The target is a peptidyl-prolyl cis-trans isomerase from Bacteroidota, possibly a single domain of that protein.

Target sequence: MKKLLGLLSLVSISFVSFAQTQAEKDDAILQKYFAEHKIKATKTPSGLYYVINQKGSGDNAKAGQNVTVNYTGKLLDGKPFDSNVDPQFNHVQPFSFTLGNHQVISGWDEGIAHYNKGAKGTLYVPSTLGYGPQARGPLPANAIMIFDVELVDAK

Starting nanobody, numbered sequentially along the chain: QVQLVESGGGLVQAGDSLRLACAASGIISSLLGMGWFRQAPGKEREYIARINVSDGATYYADSVKGRYTISRDNAKNTAYLQMNSLKPEDTANYYCAAFKPSDGGYYPPLTIYWGQGTQVTVSS

Backbone model:
């Protein structure tokens, strides 16, 4: 008489019930957002998402180059919180920085490198690649940010 | 204002290990992360490693990946850089950095605070 192998599938789901990280929470929110808005964005290993809306020319921007960027930043509800091209924010002027030198949030140092000169794109930045858990000005705690960007120049 | 104090640099031989420490103080409540950069003579300052304050995630430059480990003691606001399998080309002045949102209300800029540097010399 063969023993019934009662292998208990008491596979511990508790092993996967560790506290969800903020990066995981942000990614779940972004995946829902993309499904709802029918957005096809490319995910990077860091959890950054990007879209190339219009290709420019030449090579992509590289770490160490001075880049000039036009941008509008907004929350997931579409409310803008900053722009260097929208006069309502009172600083319509070029914005330049050294790419990959941590002069900007991590999502930008990584994200701008996906664009060549003249490209327009959208960065979807999880809070862990942005400003983290502290609310600041118009940004709530753990803000997920959307940046419409144009790479004006890369040298 | 953020003050950074590095320690742990020195002269070692190829293959040795060293541990650098950087203690952060001042107005640090909005600190996003800490990191390490290095500058060899005649070279530009090079990014090495970063650790996020919020989730402890770590990032490394390719030149040191697998040999260096960054960590942080949250209670002491201190970042550490464990450097293993040191090579003569790792000889540099090592700078602690702290990353904080810029005060001007502009996004995405950060303000980077720098330590004074600690020298690491690896002899062959």
């Amino acid at each position: 008489m063969k023993k019934l192998l009662g292998l208990l599938s008491l596979v511990s789901i508790s092993f996967v019930s560790f506290a969800q990280t903020q990066a995981e929470k942000d990614d779940a929110i972004l995946q829902k957002y993309f499904a709802e808005h029918k957005i096809k964005a490319t995910k990077t290993p860091s959890g950054l998402y990007y879209v190339i809306n219009q290709k420019g020319s030449g090579d992509n921007a590289k770490a160490g180059q001075n880049v000039t960027v036009n941008y509008t930043g907004k929350l997931l509800d579409g409310k803008p919180f900053d722009s260097n091209v929208d006069p309502q924010f009172n600083h319509v002027q070029p914005f330049s920085f050294t790419l990959g030198n941590h002069q900007v949030i991590s999502g930008w140092d990584e994200g701008i490198a996906h664009y060549n000169k003249g490209a327009k794109g959208t960065l979807y930045v999880p809070s862990t690649l942005g400003y983290g858990p502290q609310a600041r000005g118009p940004l709530p705690a753990n803000a997920i940010m959307i940046f419409d960007v144009e790479l004006v120049d890369a040298k | 204002q953020v003050q950074l104090v590095e320690s742990g640099g020195g002269l070692v031989q190829a293959g040795d290990s060293l541990r650098l420490a950087c203690a952060a103080s001042g107005i640090i409540s909005s600190l996003l992360g800490m990191g390490w950069f290095r500058q060899a003579p005649g070279k530009e300052r090079e990014y090495i490693a970063r650790i996020n304050v919020s989730d402890g995630a770590t990032y490394y430059a390719d030149s040191v990946k697998g040999r260096y480990t960054i960590s942080r003691d949250n209670a002491k606001n201190t970042a550490y850089l464990q450097m293993n399998s040191l090579k003569p080309e790792d000889t540099a002045n090592y700078y602690c950095a702290a990353f904080k949102p810029s005060d001007g209300g502009y996004y995405p800029p950060l303000t980077i605070y720098w330590g004074q540097g600690t020298q690491v010399t690896v002899s062959s």

All structures, and all effects of edits on binding, come from computational prediction rather than measurement.

## Step 1: Y107S

With Y107S in CDR3, the nanobody is predicted to bind worse. The original tyrosine lies against target F81, D82, Y131, R136, P138 and L139, while its backbone hydrogen-bonds to target Y71 and D82. The serine variant cannot be placed reliably, probably because so small a side chain leaves this pocket largely empty. The starting design remains the parent sequence.

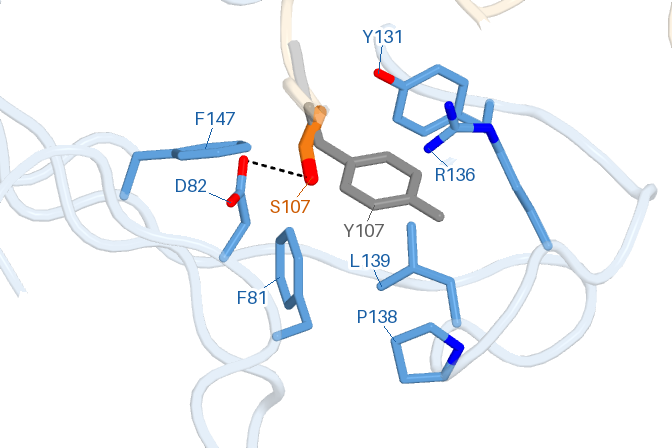
Y107S is shown near target F81, D82, Y131 and R136, with the old side chain gray, the new one orange and target residues blue. These views use one predicted model apiece and draw its polar contacts as dashes; the discussion ignores those that don't recur across predictions.

## Step 2: P109K

The CDR3 edit P109K is predicted to bind far better and is carried forward. Lysine touches target F95, as proline did, and the contacts change elsewhere. Binder Y106 gains contact with target Y71 and F95 and a hydrogen bond to Q93. Binder Y107 loses its backbone bond to target Y71 and its packing on Y131, and binder P108 leaves target F95. Removing a rigid proline may let the loop settle more favorably.

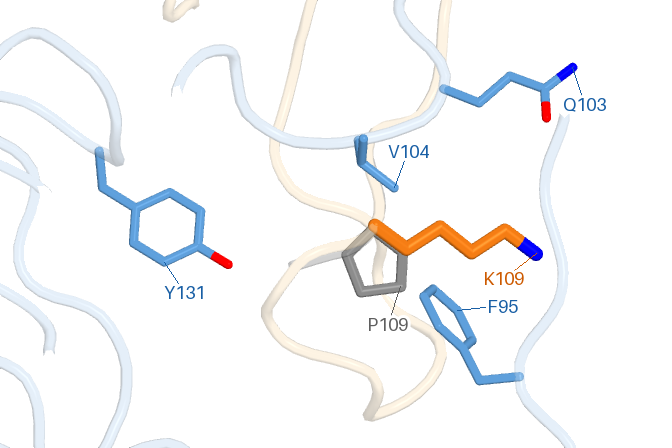
P109K is shown with target F95, Q103, V104 and Y131.

## Step 3: L110I

L110I, also in CDR3, leaves predicted binding about the same and is not kept. Both isomers rest against target Q103, V104 and I105 and form a backbone-to-backbone hydrogen bond with Q103. This patch appears to accept either branching pattern.

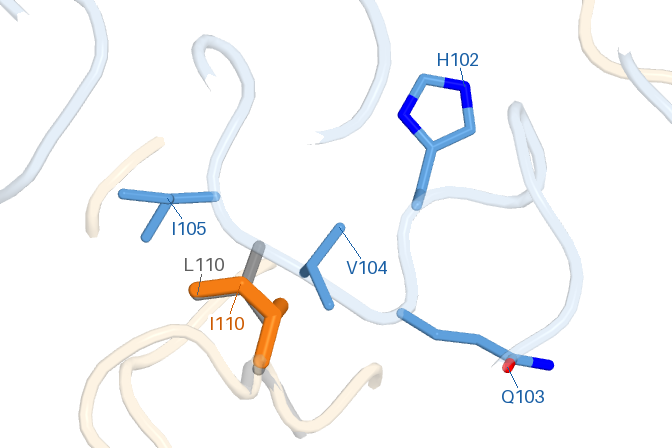
L110I is shown beside target H102, Q103, V104 and I105.

## Step 4: G105N

Predicted binding is essentially unchanged by G105N, so the parent sequence keeps glycine. This CDR3 residue only grazes target D82, H91 and R136, whereas asparagine rests against H91. The added contact brings no evident benefit, suggesting a peripheral position.

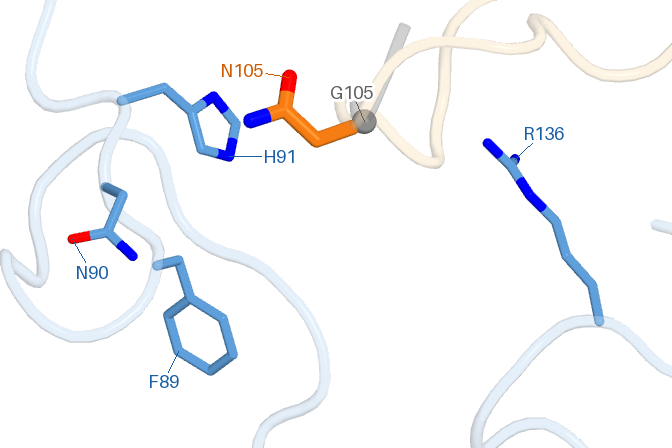
G105N is shown near target F89, N90, H91 and R136.

## Step 5: R50T

The CDR2 edit R50T makes no appreciable difference to predicted binding and is dropped. Arginine's hydrogen bond to target S106 disappears, and the shorter threonine hardly reaches target H102. Binder Y107 meanwhile regains contact with target Y131. The arginine's bond thus seems dispensable.

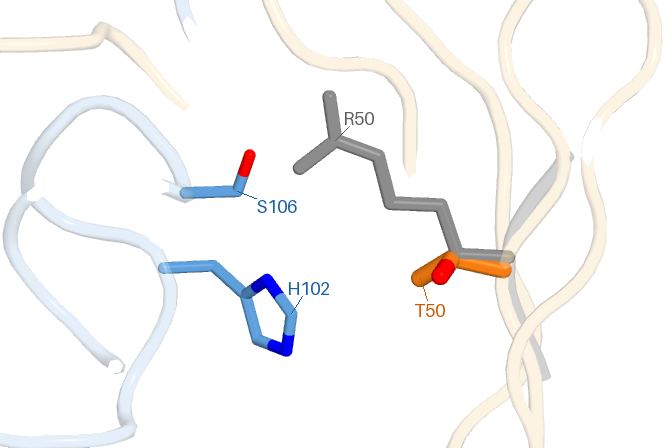
R50T is shown with target H102 and S106.

## Step 6: Y107F

With Y107F, the nanobody is predicted to bind about as well as before, and tyrosine stays. Phenylalanine preserves the packing on target F81, D82, R136, P138 and L139 and the backbone bonds to D82 and Y131. It also lies against target Y131, while binder P108 returns to target F95. The tyrosine hydroxyl apparently adds little.

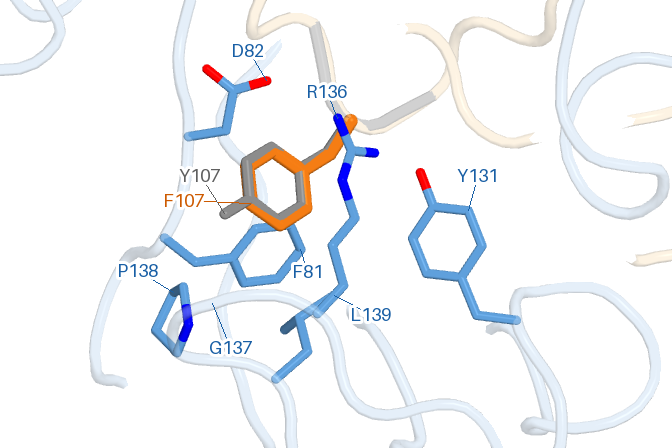
Y107F is shown among target F81, D82, Y131, R136, P138 and L139.

## Step 7: Y107L and I112F

Together, the CDR3 edits Y107L and I112F are predicted to bind far worse, and both are discarded. In the parent sequence, Y107 occupies the pocket around target F81 and L139, and I112 touches target H102. The variant has no dependable modelled position, so contacts cannot show how the loss divides between the edits.

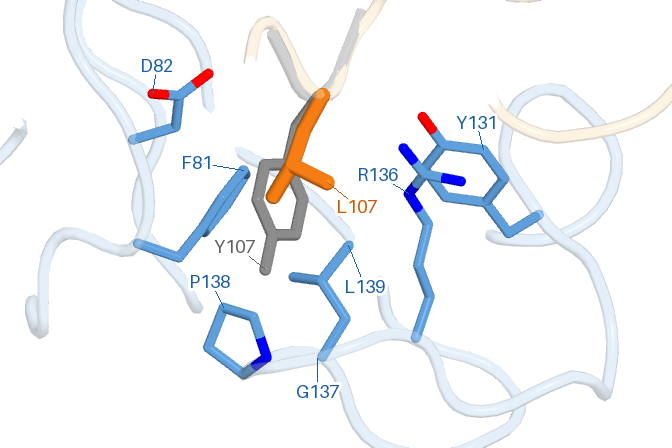
Y107L, one edit of the pair, is shown near target F81, D82, R136 and L139.

## Step 8: Y107L

Y107L alone is predicted to bind worse and is not retained. Leucine keeps the backbone bonds and most of the packing but loses target P138, and a new backbone bond from binder S29 to target Q134 does not compensate. Taken with the serine and phenylalanine variants, this suggests that the pocket prefers a broad aromatic ring. The larger loss in step 7 implies that I112F does additional harm, at least alongside leucine.

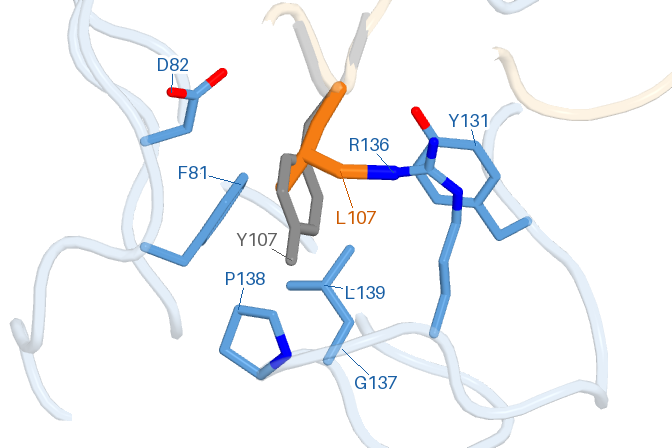
Y107L is shown among target F81, D82, Y131, R136, P138 and L139.

## Step 9: R50E and P108M

Combining R50E in CDR2 with P108M in CDR3 gives a design predicted to bind better, which becomes the parent sequence. Glutamate hydrogen-bonds to target H102, replacing arginine's bond to S106. Methionine retains proline's contacts with target Y71, W108 and F147 and its backbone bond with I105. It adds packing on target F95, V104 and I105 and a backbone bond to Y131.

Binder Y106 and K109 also gain backbone bonds to target Y131. Binder Y107 trades its own such bond for packing, and binder Y106 leaves target Y71. A long, flexible, nonpolar side chain plausibly fills this aromatic-lined cavity more completely, but the step does not separate the two edits.

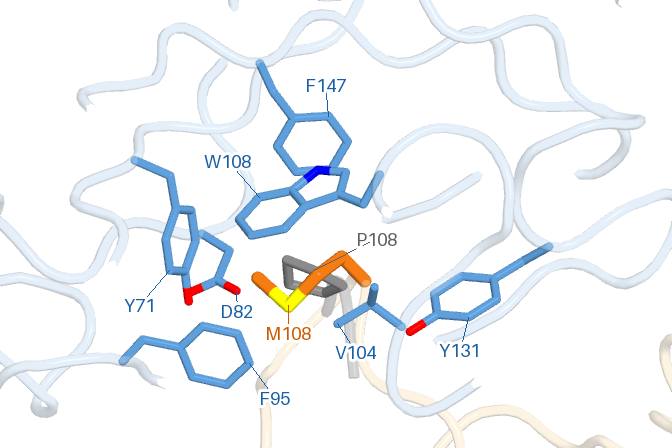
P108M is shown among target Y71, F95, V104, W108, Y131 and F147.

## Step 10: Y106H and K109I

The CDR3 pair Y106H and K109I is predicted to bind far worse, leaving the parent sequence unchanged. Binder Y106 had rested on target H91 and F95 and hydrogen-bonded to Q93, K109 had touched F95, and both backbones had bonded to target Y131. No trustworthy arrangement emerges for the variant. Histidine may be too short to reach Q93, or β-branched isoleucine may constrain the loop, but neither edit is isolated.

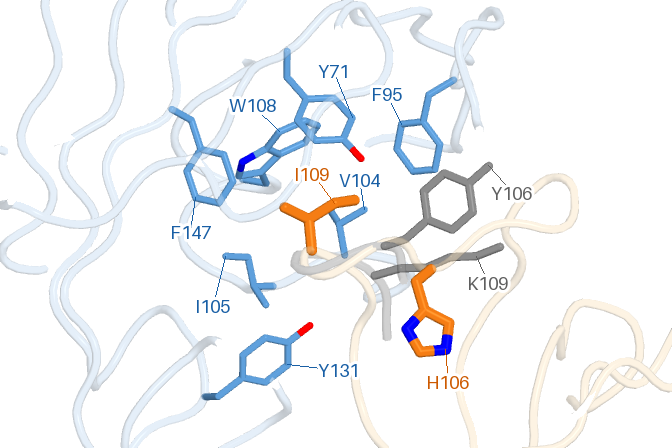
Y106H and K109I are shown with target Y71, F95, V104, W108 and Y131.

## Step 11: Y107F

Repeated on the current parent sequence, Y107F has no clear effect on predicted binding and is set aside. Both rings contact target F81, D82, Y131, R136, P138 and L139, with the same backbone bond to D82. The hydroxyl appears optional beside binder M108 as well.

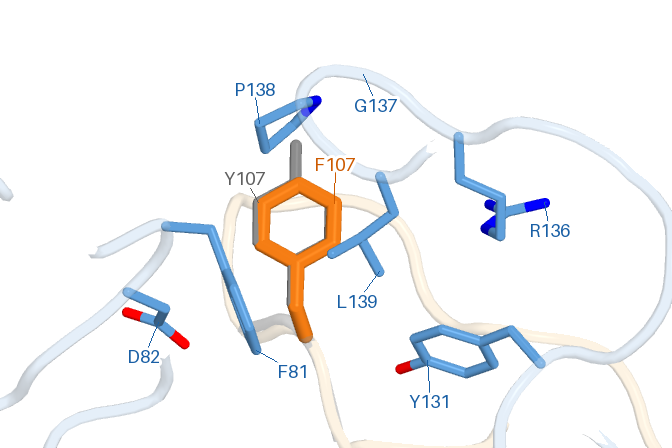
Y107F is shown with target F81, D82, Y131, R136, P138 and L139.

## Step 12: L110D

L110D yields a nanobody predicted to bind far worse and is rejected. Leucine's packing on target Q103, V104, I105 and Y131 and its backbone bond with Q103 give way to a salt bridge between aspartate and target R136. The whole binder shifts. Its framework residues F37 and Y47 now meet the target's Q134–G137 stretch, while binder L32 loses target Y131 and binder Y47 and E50 lose target H102. Burying a charge against the largely nonpolar patch is probably too costly for the original arrangement to hold.

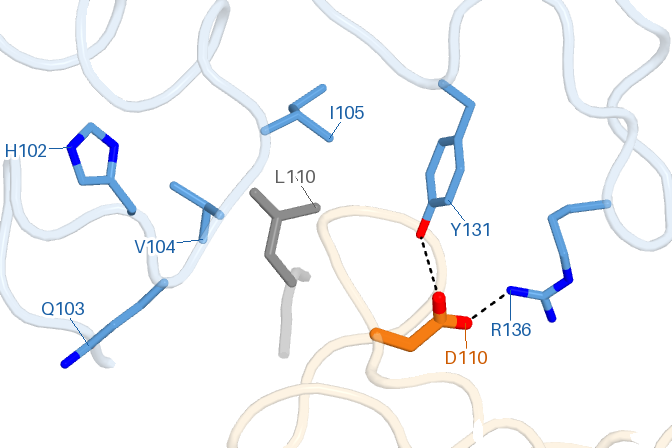
L110D is shown with target Q103, V104, I105, Y131 and R136.

## Step 13: F99W

With F99W in CDR3, the design is predicted to bind better, and tryptophan enters the parent sequence. Both aromatic residues lie against target H102, and binder L110 now touches that histidine too. The larger indole ring may cover it more fully and tighten the surrounding packing.

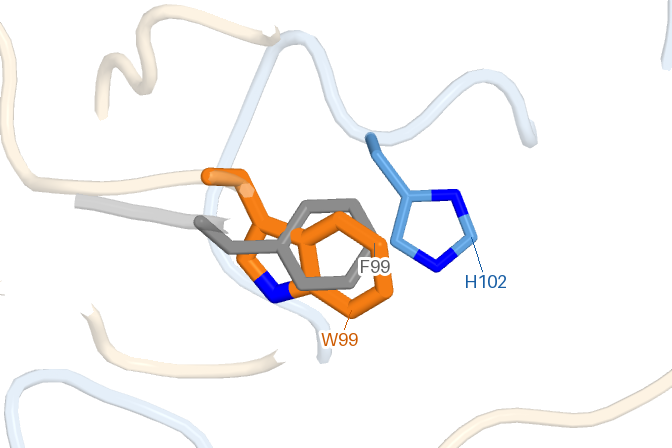
F99W is shown beside target H102.

## Step 14: Y107F and M108P

Y107F together with the reversion M108P is predicted to bind worse, so neither is adopted. Phenylalanine preserves the pocket contacts and adds a backbone bond to target Y131. Proline gives up methionine's packing on target F95, V104 and I105 and its backbone bond to Y131. Binder K109 and L110 also lose interactions with target Y131, and binder S30 loses its bond to target Q134. New contacts, from binder N52 and D55 to target T128 and from binder K109 to target F95, do not offset this. Because Y107F alone was neutral in earlier backgrounds, losing methionine is the likelier cause.

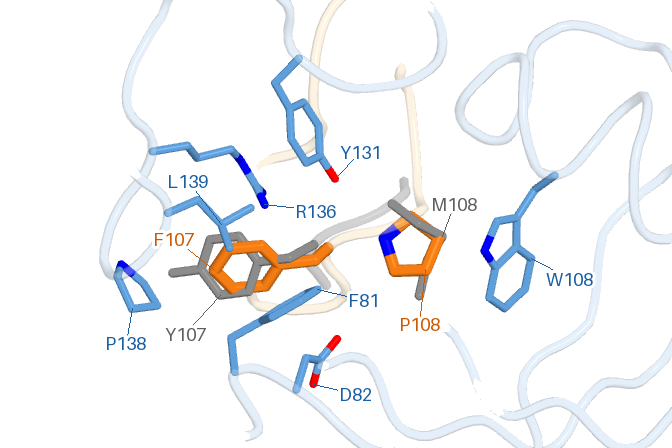
Y107F and M108P are shown with target F81, D82, W108, Y131 and R136.

## Step 15: P101T

The CDR3 edit P101T is predicted to bind worse and is not carried forward. Threonine contacts target Y131 and R136 just as proline does. Elsewhere, binder L31 gains a backbone bond to target Q134 and binder M108 loses target V104. These small changes do not clearly explain the result, although proline may help hold the loop in shape.

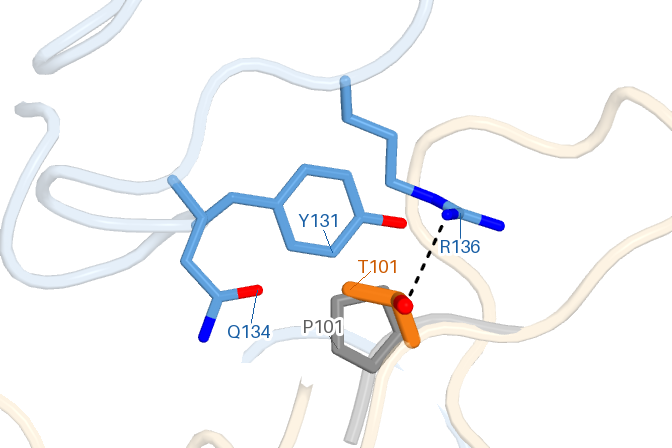
P101T is shown near target Y131, Q134 and R136.

## The resulting design and the target's preferences

The best design carries R50E, F99W, P108M and P109K. It is predicted to bind far better than the starting nanobody, with a confidently modelled interface.

Final sequence: QVQLVESGGGLVQAGDSLRLACAASGIISSLLGMGWFRQAPGKEREYIAEINVSDGATYYADSVKGRYTISRDNAKNTAYLQMNSLKPEDTANYYCAAWKPSDGGYYMKLTIYWGQGTQVTVSS

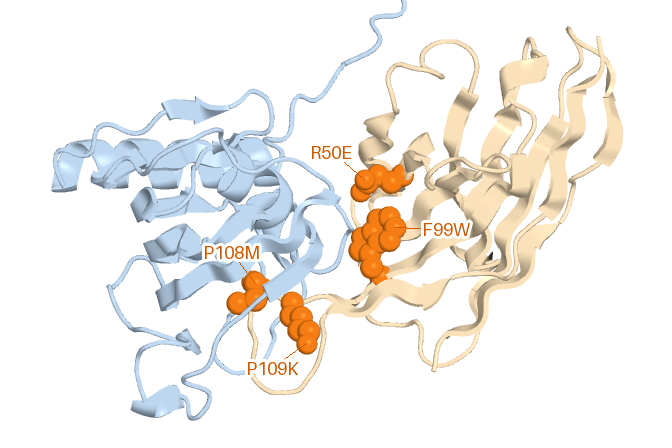
The final complex is shown with the target pale blue, the binder pale orange and the side chains that differ from the start as orange spheres.

The predictions favor an interface carried mainly by binder CDR3 positions 106–110. Position 107 needs an aromatic ring, tyrosine or phenylalanine, against target F81, R136, P138 and L139. Methionine appears to suit position 108, in the cavity lined by target Y71, F95, W108 and F147. Lysine is preferred to proline at 109, and 110 calls for a nonpolar residue such as leucine or isoleucine against target Q103–I105.

Around this core, the models favor tryptophan at binder position 99 against target H102, and proline at 101 beside target Y131 and R136. Binder Y106 and E50 make plausible hydrogen bonds to target Q93 and H102, respectively, though their individual contributions are unresolved.

The predictions argue against serine or leucine at binder position 107, aspartate at 110, threonine at 101 and a return to proline at 109 or, probably, 108. They also disfavor Y106H paired with K109I, and I112F paired with Y107L.